# Side-chain changes in a minibinder against an RxLR effector protein

Target, an RxLR effector protein from the Patescibacteria group: MKLGDFARKHKTLFWSTNAYDQLDERAVVEAVLNYGDWETVKELFSIIGIKRTAEVFREWTRPELSRTNYYPKITHYFRLYFDRYAH

Starting binder, 73 residues: QDDLYELLRALMDFMGMGPDDAEFIIDIGRENGLRTAADFRRFYEENRDSLSEDERRLFEEVIRMLEEQEAAQ

Folding the sequences together gives this model.
Amino acid sequence: MKLGDFARKHKTLFWSTNAYDQLDERAVVEAVLNYGDWETVKELFSIIGIKRTAEVFREWTRPELSRTNYYPKITHYFRLYFDRYAH
Amino acid sequence: QDDLYELLRALMDFMGMGPDDAEFIIDIGRENGLRTAADFRRFYEENRDSLSEDERRLFEEVIRMLEEQEAAQ
Repeated sequence: MKLGDFARKHKTLFWSTNAYDQLDERAVVEAVLNYGDWETVKELFSIIGIKRTAEVFREWTRPELSRTNYYPKITHYFRLYFDRYAH
Repeated sequence: QDDLYELLRALMDFMGMGPDDAEFIIDIGRENGLRTAADFRRFYEENRDSLSEDERRLFEEVIRMLEEQEAAQ
């Protein structure tokens, strides 16, 4: 499944656009981790892999960034999750 | 070592479980060295007769959640 097809399937996460095939990986990961349920997160992992998801998440939650698009509780949880499971 | 229990606290908060329920599970995990879903399931199976019905439901939910997290890879 391509990311555009995944976004189309889960369009409630991407309510601000109908251009699903133009969504980049960063936008998809942000929406899924911030707003998706666990089944949706697992589906994302099956499409791009847990390692790639962690890479995108870590890049955009680096402490040197002046702001992030991830909620604080989401950042806290997924940092712990990826540190434990995404080697 | 504490990374698991902080992960559990965050996860249980996401699932809408109260902080007293989280501390109950975490205290047991720390006291008994439980570090995986399998550890929690073994502890639960060995000790369920000494748990209340509410405590059994809590343990079963937490075990299922941990199993799902471990299997997501």

The site is mostly helical and rich in aromatic side chains. The binder's first helix lies against target Lys73, Ile74, Tyr77, Leu80, Tyr81 and Arg84, while its fourth helix reaches target Trp38, Lys42, Phe45 and Tyr85.

All structures and binding outcomes here are computed predictions, not measurements. Each mutant changes only the binder and is compared with the reference, the best design so far.

## Methionine in place of Glu70

This mutant is a poorer predicted binder and cannot be placed reliably on the target. In the reference, the fourth helix's Glu70 rests against target Tyr85. Methionine could in principle cover that ring too, so the contacts leave the loss unexplained.

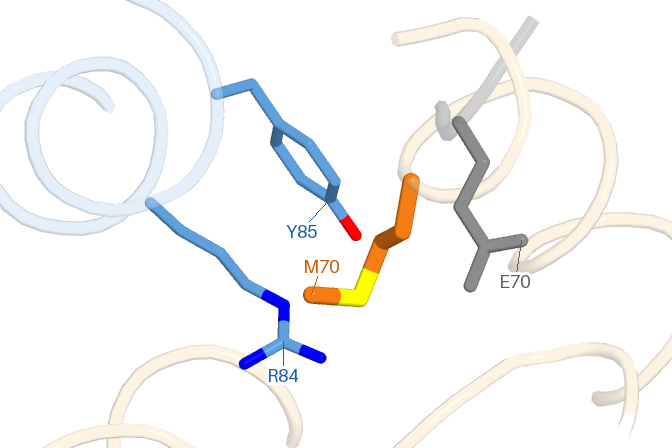
Methionine at 70 (orange) and the old glutamate (gray), overlaid on the reference pose near target Arg84 and Tyr85 (blue). The close-ups each come from a single predicted structure, whose polar contacts are dashed; a bond that most other predictions lack is treated as absent in the text.

## Histidine in place of Leu4, isoleucine in place of Thr36

The pair brings a large predicted loss and an uncertain pose. Leu4 lies against target Arg84, which the binder's loop residue Thr36 only grazes. Both changes alter that arginine's surroundings, and either could be responsible.

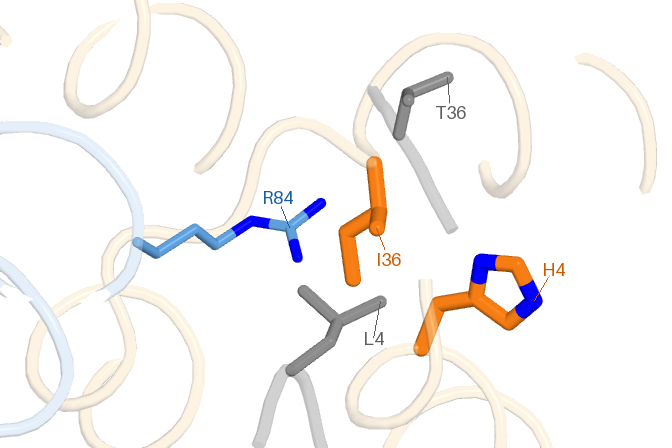
Histidine at 4 and isoleucine at 36, overlaid on the reference pose beside target Arg84.

## Aspartate in place of Leu7, tryptophan in place of Glu68

Binding is predicted to weaken sharply, and no dependable pose emerges. Leu7 sits among target Tyr77, Leu80 and Tyr81, where burying a carboxylate is probably costly. Tryptophan removes a negative charge near target Glu39 but adds considerable bulk.

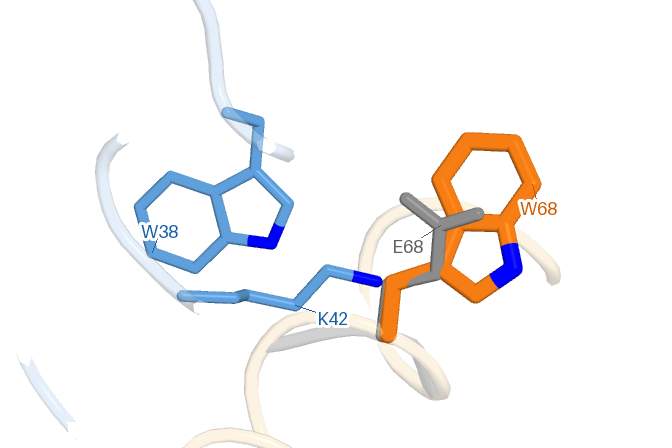
Tryptophan at 68, overlaid on the reference pose near target Trp38 and Lys42.

## Isoleucine in place of both Ala10 and Leu11

The mutant ranks worse, with its placement in doubt. Both original residues meet target Tyr77 from the first helix. Isoleucine branches close to the backbone, which may suit neither the helix nor the space beside that ring.

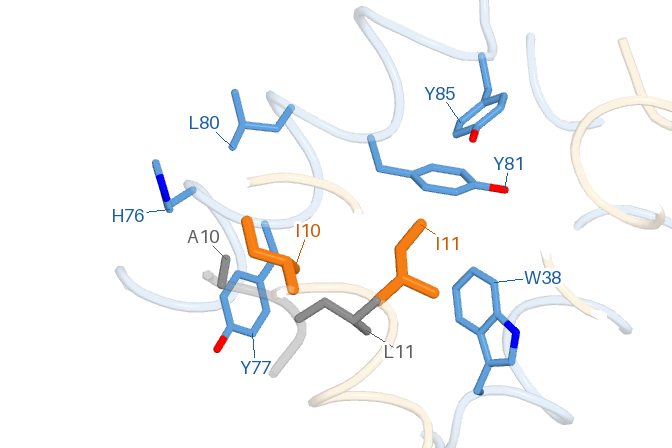
Isoleucines at 10 and 11, with target Tyr77 and its neighbors.

## Serine in place of Leu7, tryptophan in place of Gln69

These changes are predicted to destabilize the complex greatly, leaving the pose unresolved. Serine gives up most of Leu7's hydrophobic surface. Gln69 fits against target Trp38 and Tyr81 and hydrogen-bonds to Tyr77, in a space that tryptophan may overfill.

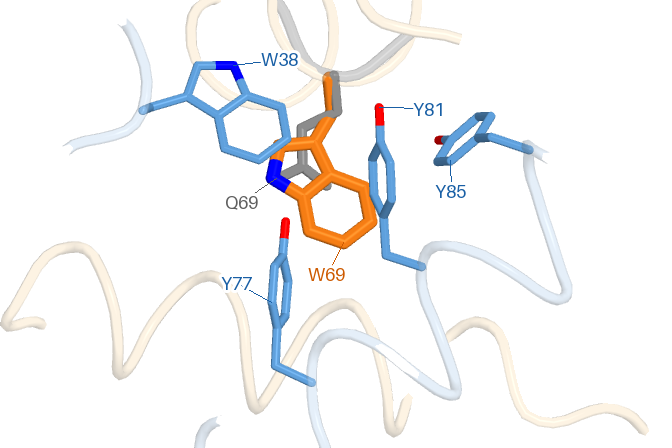
Tryptophan at 69, overlaid on the reference pose among target Trp38, Tyr77, Tyr81 and Tyr85.

## Leucine in place of Ala10, tryptophan in place of Arg35, leucine in place of Glu68

The result is a predicted loss, without a trustworthy pose. The mutant removes like-charge pairings between binder Arg35 and target Arg84, and between binder Glu68 and target Glu39. Any relief is apparently outweighed, perhaps by leucine crowding target Tyr77 from position 10.

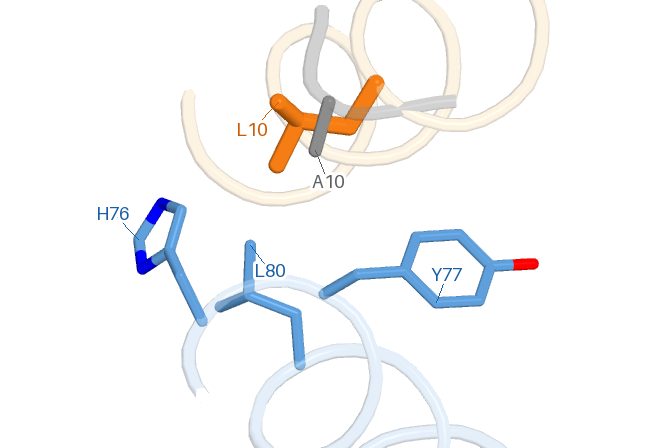
Leucine at 10, with target His76, Tyr77 and Leu80.

## Tyrosine in place of Leu4, lysine in place of Leu7, valine in place of Phe14

This combination ranks far worse and finds no convincing placement. Lysine brings charge to Leu7's hydrophobic patch, and tyrosine adds bulk beside target Arg84. Valine probably cannot match Phe14's reach across target Lys73, Ile74 and Tyr77.

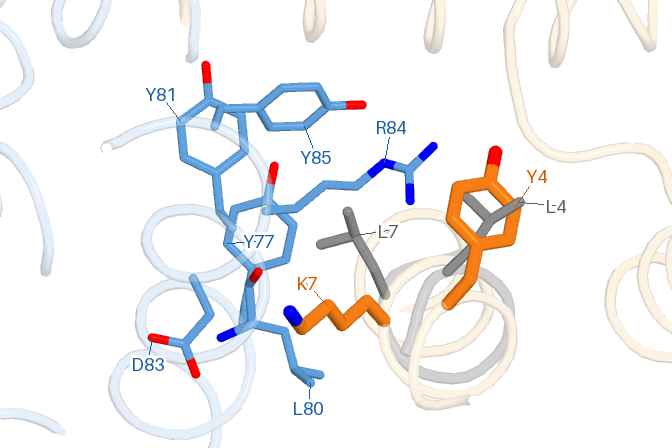
Lysine at 7 and tyrosine at 4, overlaid on the reference pose near target Tyr77, Leu80, Tyr81 and Arg84.

## Aspartate in place of Leu4, tyrosine in place of Phe14, methionine in place of Gln69

Together these give a large predicted gain, and the mutant becomes the reference. Tyr14 keeps target Ile74 and Tyr77 and now reaches Trp38 and Phe78, suggesting a fuller fit in this aromatic pocket. Met69 trades glutamine's hydrogen bonds for nonpolar contact with target Tyr77, Tyr81 and Tyr85. Asp4 has no lasting partner.

Elsewhere, binder Met65 meets target Trp38, Arg35 leaves target Arg84, and Asp13 rests against target Lys73 without its salt bridge. No single change can take the credit.

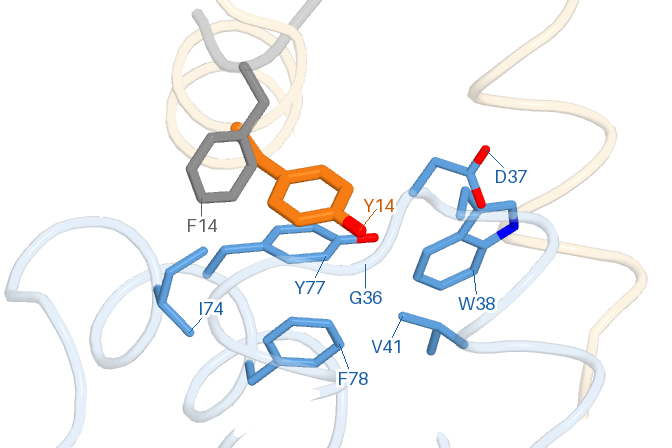
Tyrosine at 14, with target Trp38, Ile74, Tyr77 and Phe78.

## Aspartate in place of Glu6, phenylalanine in place of Leu7

Predicted binding weakens. The shorter Asp6 loses target His76 and only brushes Leu80. Phe7 picks up target Tyr81 and Tyr85 but lets go of Tyr77, so the larger side chain appears to shift the contact without improving it.

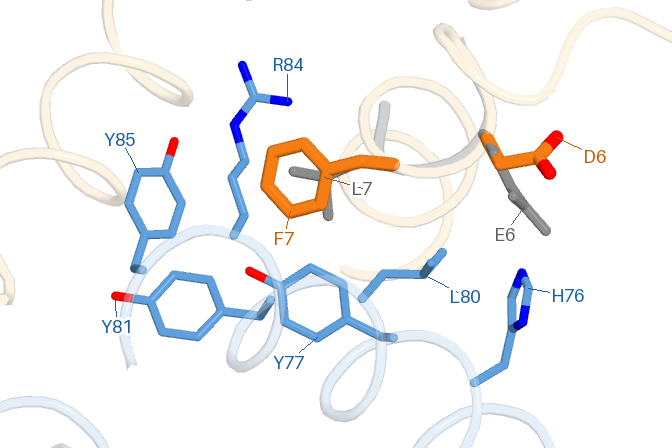
Phenylalanine at 7 and aspartate at 6, with target His76, Tyr77, Leu80 and Tyr81.

## Phenylalanine in place of Leu7, glycine in place of Ala10

This mutant is a much poorer predicted binder. Phe7 spreads over the target from Tyr77 to Tyr85, and salt bridges form to target Lys73 and Arg84. However, Gly10 hardly reaches Tyr77, binder Glu6 loses target Leu80, and Tyr14 loses target Ile74. Glycine may also loosen the helix.

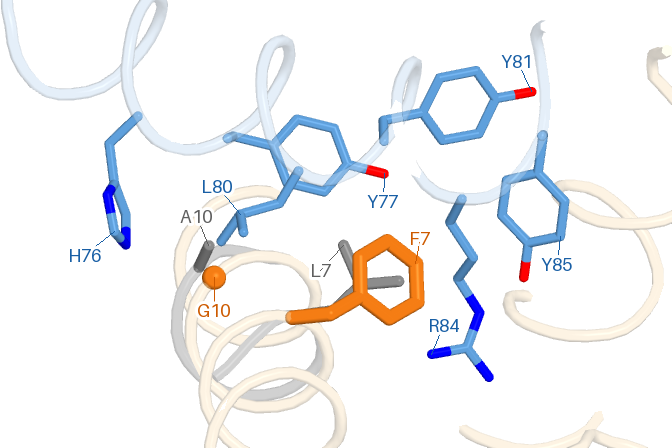
Phenylalanine at 7 and glycine at 10, with target Tyr77, Leu80, Tyr81 and Arg84.

## Phenylalanine in place of Tyr14 and of Met65

The complex is predicted to be much less stable. Without the hydroxyl, residue 14 keeps target Ile74 and Tyr77 but loses Trp38 and Phe78. Phe65 only skims Trp38, and binder Met69 loses target Tyr85. Both changes retreat from the tryptophan, a plausible source of the loss.

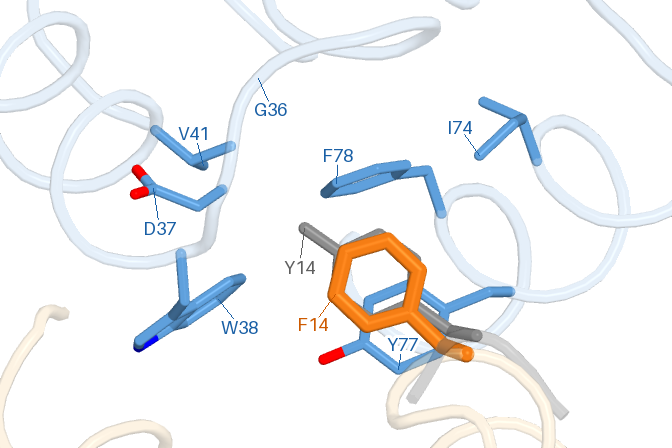
Phenylalanine at 14, with target Trp38, Ile74, Tyr77 and Phe78.

## Phenylalanine in place of Ala10

This single change causes a large predicted loss and leaves no reliable pose. Ala10's methyl group sits against target Tyr77, probably with no room for a ring. With the isoleucine, leucine and glycine mutants, this suggests a need for a small, helix-friendly side chain.

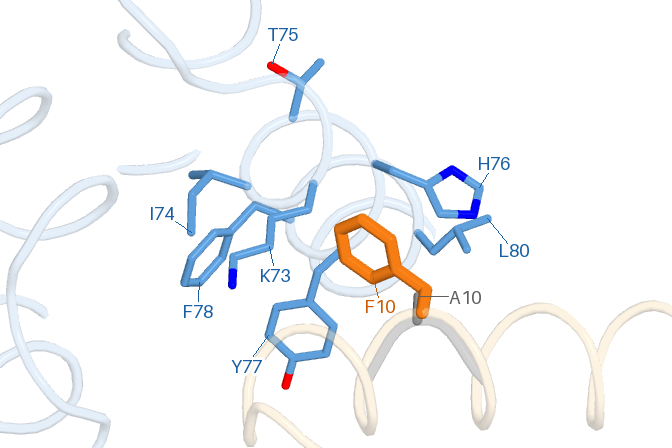
Phenylalanine at 10, overlaid on the reference pose near target His76, Tyr77 and Leu80.

## Tryptophan in place of Leu7, methionine in place of Tyr14, glutamate in place of Ala72

The mutant ranks far worse, and its position on the target is uncertain. Methionine removes the ring from the pocket by target Trp38 and Phe78, while tryptophan may crowd Leu7's patch. Glutamate could pair with target Lys42, which Ala72 touches, but no such benefit is evident.

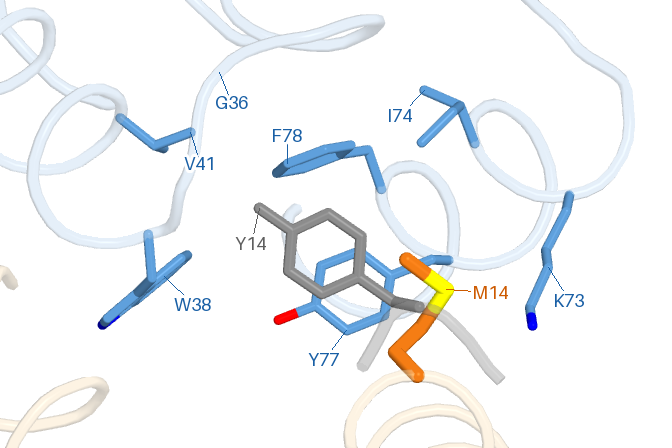
Methionine at 14, with target Trp38, Ile74, Tyr77 and Phe78.

## Alanine in place of Leu11, aspartate in place of Glu68

The pair is predicted to strengthen binding, and both changes enter the reference. Ala11 still touches target Tyr77. Asp68, like the glutamate, forms a salt bridge with target Lys42 and lies near Glu39.

Binder Met15 takes over from Met65 against target Trp38, while Met69 loses target Tyr77 and Tyr85. The smaller residue 11 may let the first helix settle differently, though the contacts do not clearly explain the gain.

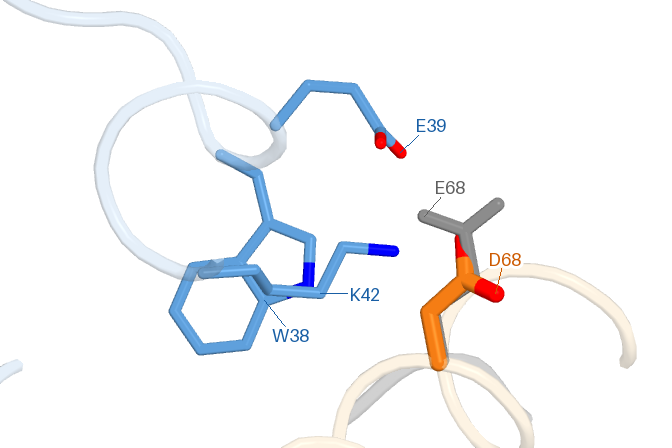
Aspartate at 68, with target Trp38, Glu39 and Lys42.

## Phenylalanine in place of Met15

The mutant is a better predicted binder and becomes the reference. Residue 15, on the first helix, meets target Trp38 before and after. Since nothing else is changed, the gain belongs to phenylalanine, whose flat, rigid ring probably fits the indole better than flexible methionine does.

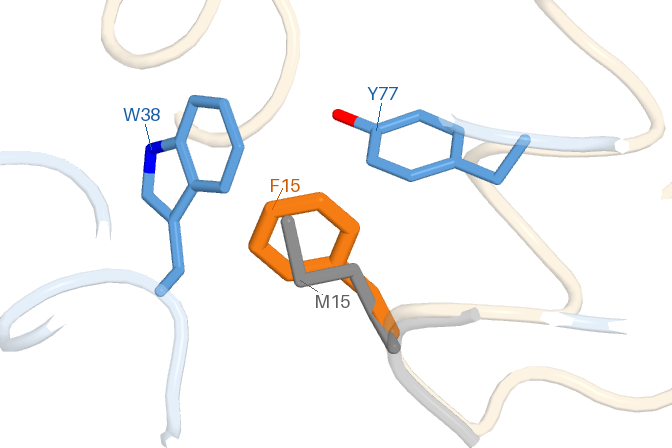
Phenylalanine at 15, with target Trp38 and Tyr77.

## Leucine in place of Tyr14, valine in place of Glu70

Here the predicted loss is large. Leu14 touches target Lys73, Ile74 and Tyr77 but falls short of Trp38 and Phe78, and binder Asp13 loses its backbone hydrogen bond to Lys73. Val70 keeps target Tyr85, so the contacts point more toward position 14.

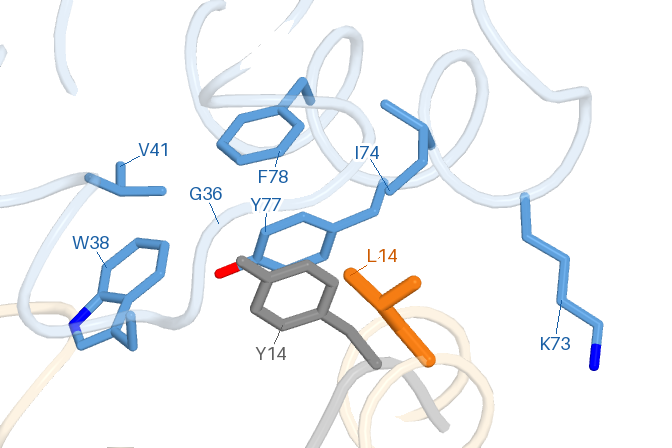
Leucine at 14, with target Trp38, Lys73, Ile74, Tyr77 and Phe78.

## Phenylalanine in place of Tyr14, lysine in place of Phe15, glutamate in place of Asp68

These changes are predicted to destabilize the complex substantially. Phe14 again misses target Trp38 and Phe78, Lys15 finds no stable partner, and Glu68 only grazes Trp38. Binder Ala10 loses target Tyr77, and Asp13 loses contacts with target Lys73. A new salt bridge from Asp4 to target Arg84 apparently cannot make up for this.

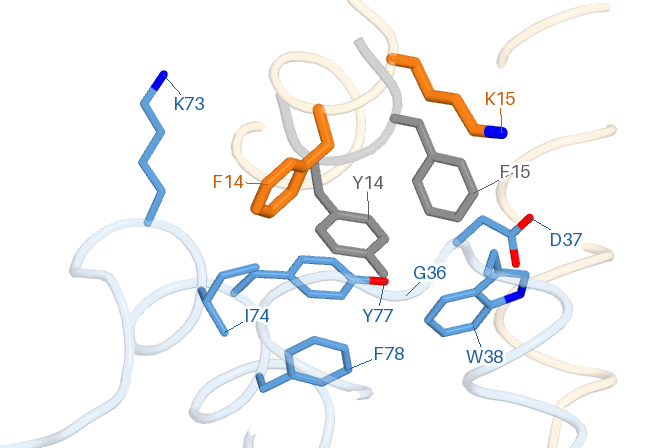
Phenylalanine at 14 and lysine at 15, with target Trp38, Ile74, Tyr77 and Phe78.

## What the target wants from a binder

The best design carries Asp4, Ala11, Tyr14, Phe15, Asp68 and Met69. It ranks far better than the start, and its predicted interface is confident.

Final binder: QDDDYELLRAAMDYFGMGPDDAEFIIDIGRENGLRTAADFRRFYEENRDSLSEDERRLFEEVIRMLEDMEAAQ

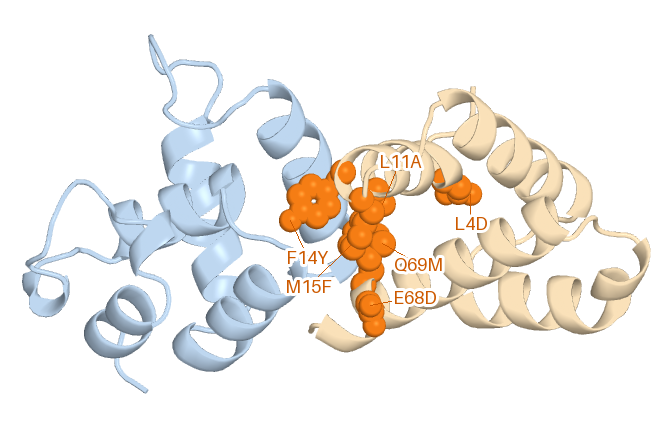
The final complex, with the target pale blue, the binder pale orange and side chains that differ from the start as orange spheres.

The predictions favor aromatic residues facing target Trp38: phenylalanine at binder position 15 and tyrosine at 14, where it also reaches Ile74, Tyr77 and Phe78. Beside target Tyr77 they favor alanine at 10 and 11, with leucine at 7 extending over Leu80, Tyr81 and Arg84. Binder Glu6 and Asp13 flank this core, meeting target His76 and Lys73, respectively.

On the fourth helix, the favored design sets Met69 against target Tyr81, Glu70 against Tyr85, and Ala72 against Lys42 and Phe45. Met69, Ala11, Asp4 and Asp68 all arrive alongside other changes, so their individual value is uncertain.

The clearest things to avoid are bulk at 10 and methionine at 70. Every mutant that replaces Leu7 or Tyr14 also ranks worse, though always with other changes present. Added salt bridges do not appear to compensate for a poorer fit against the target's aromatic rings.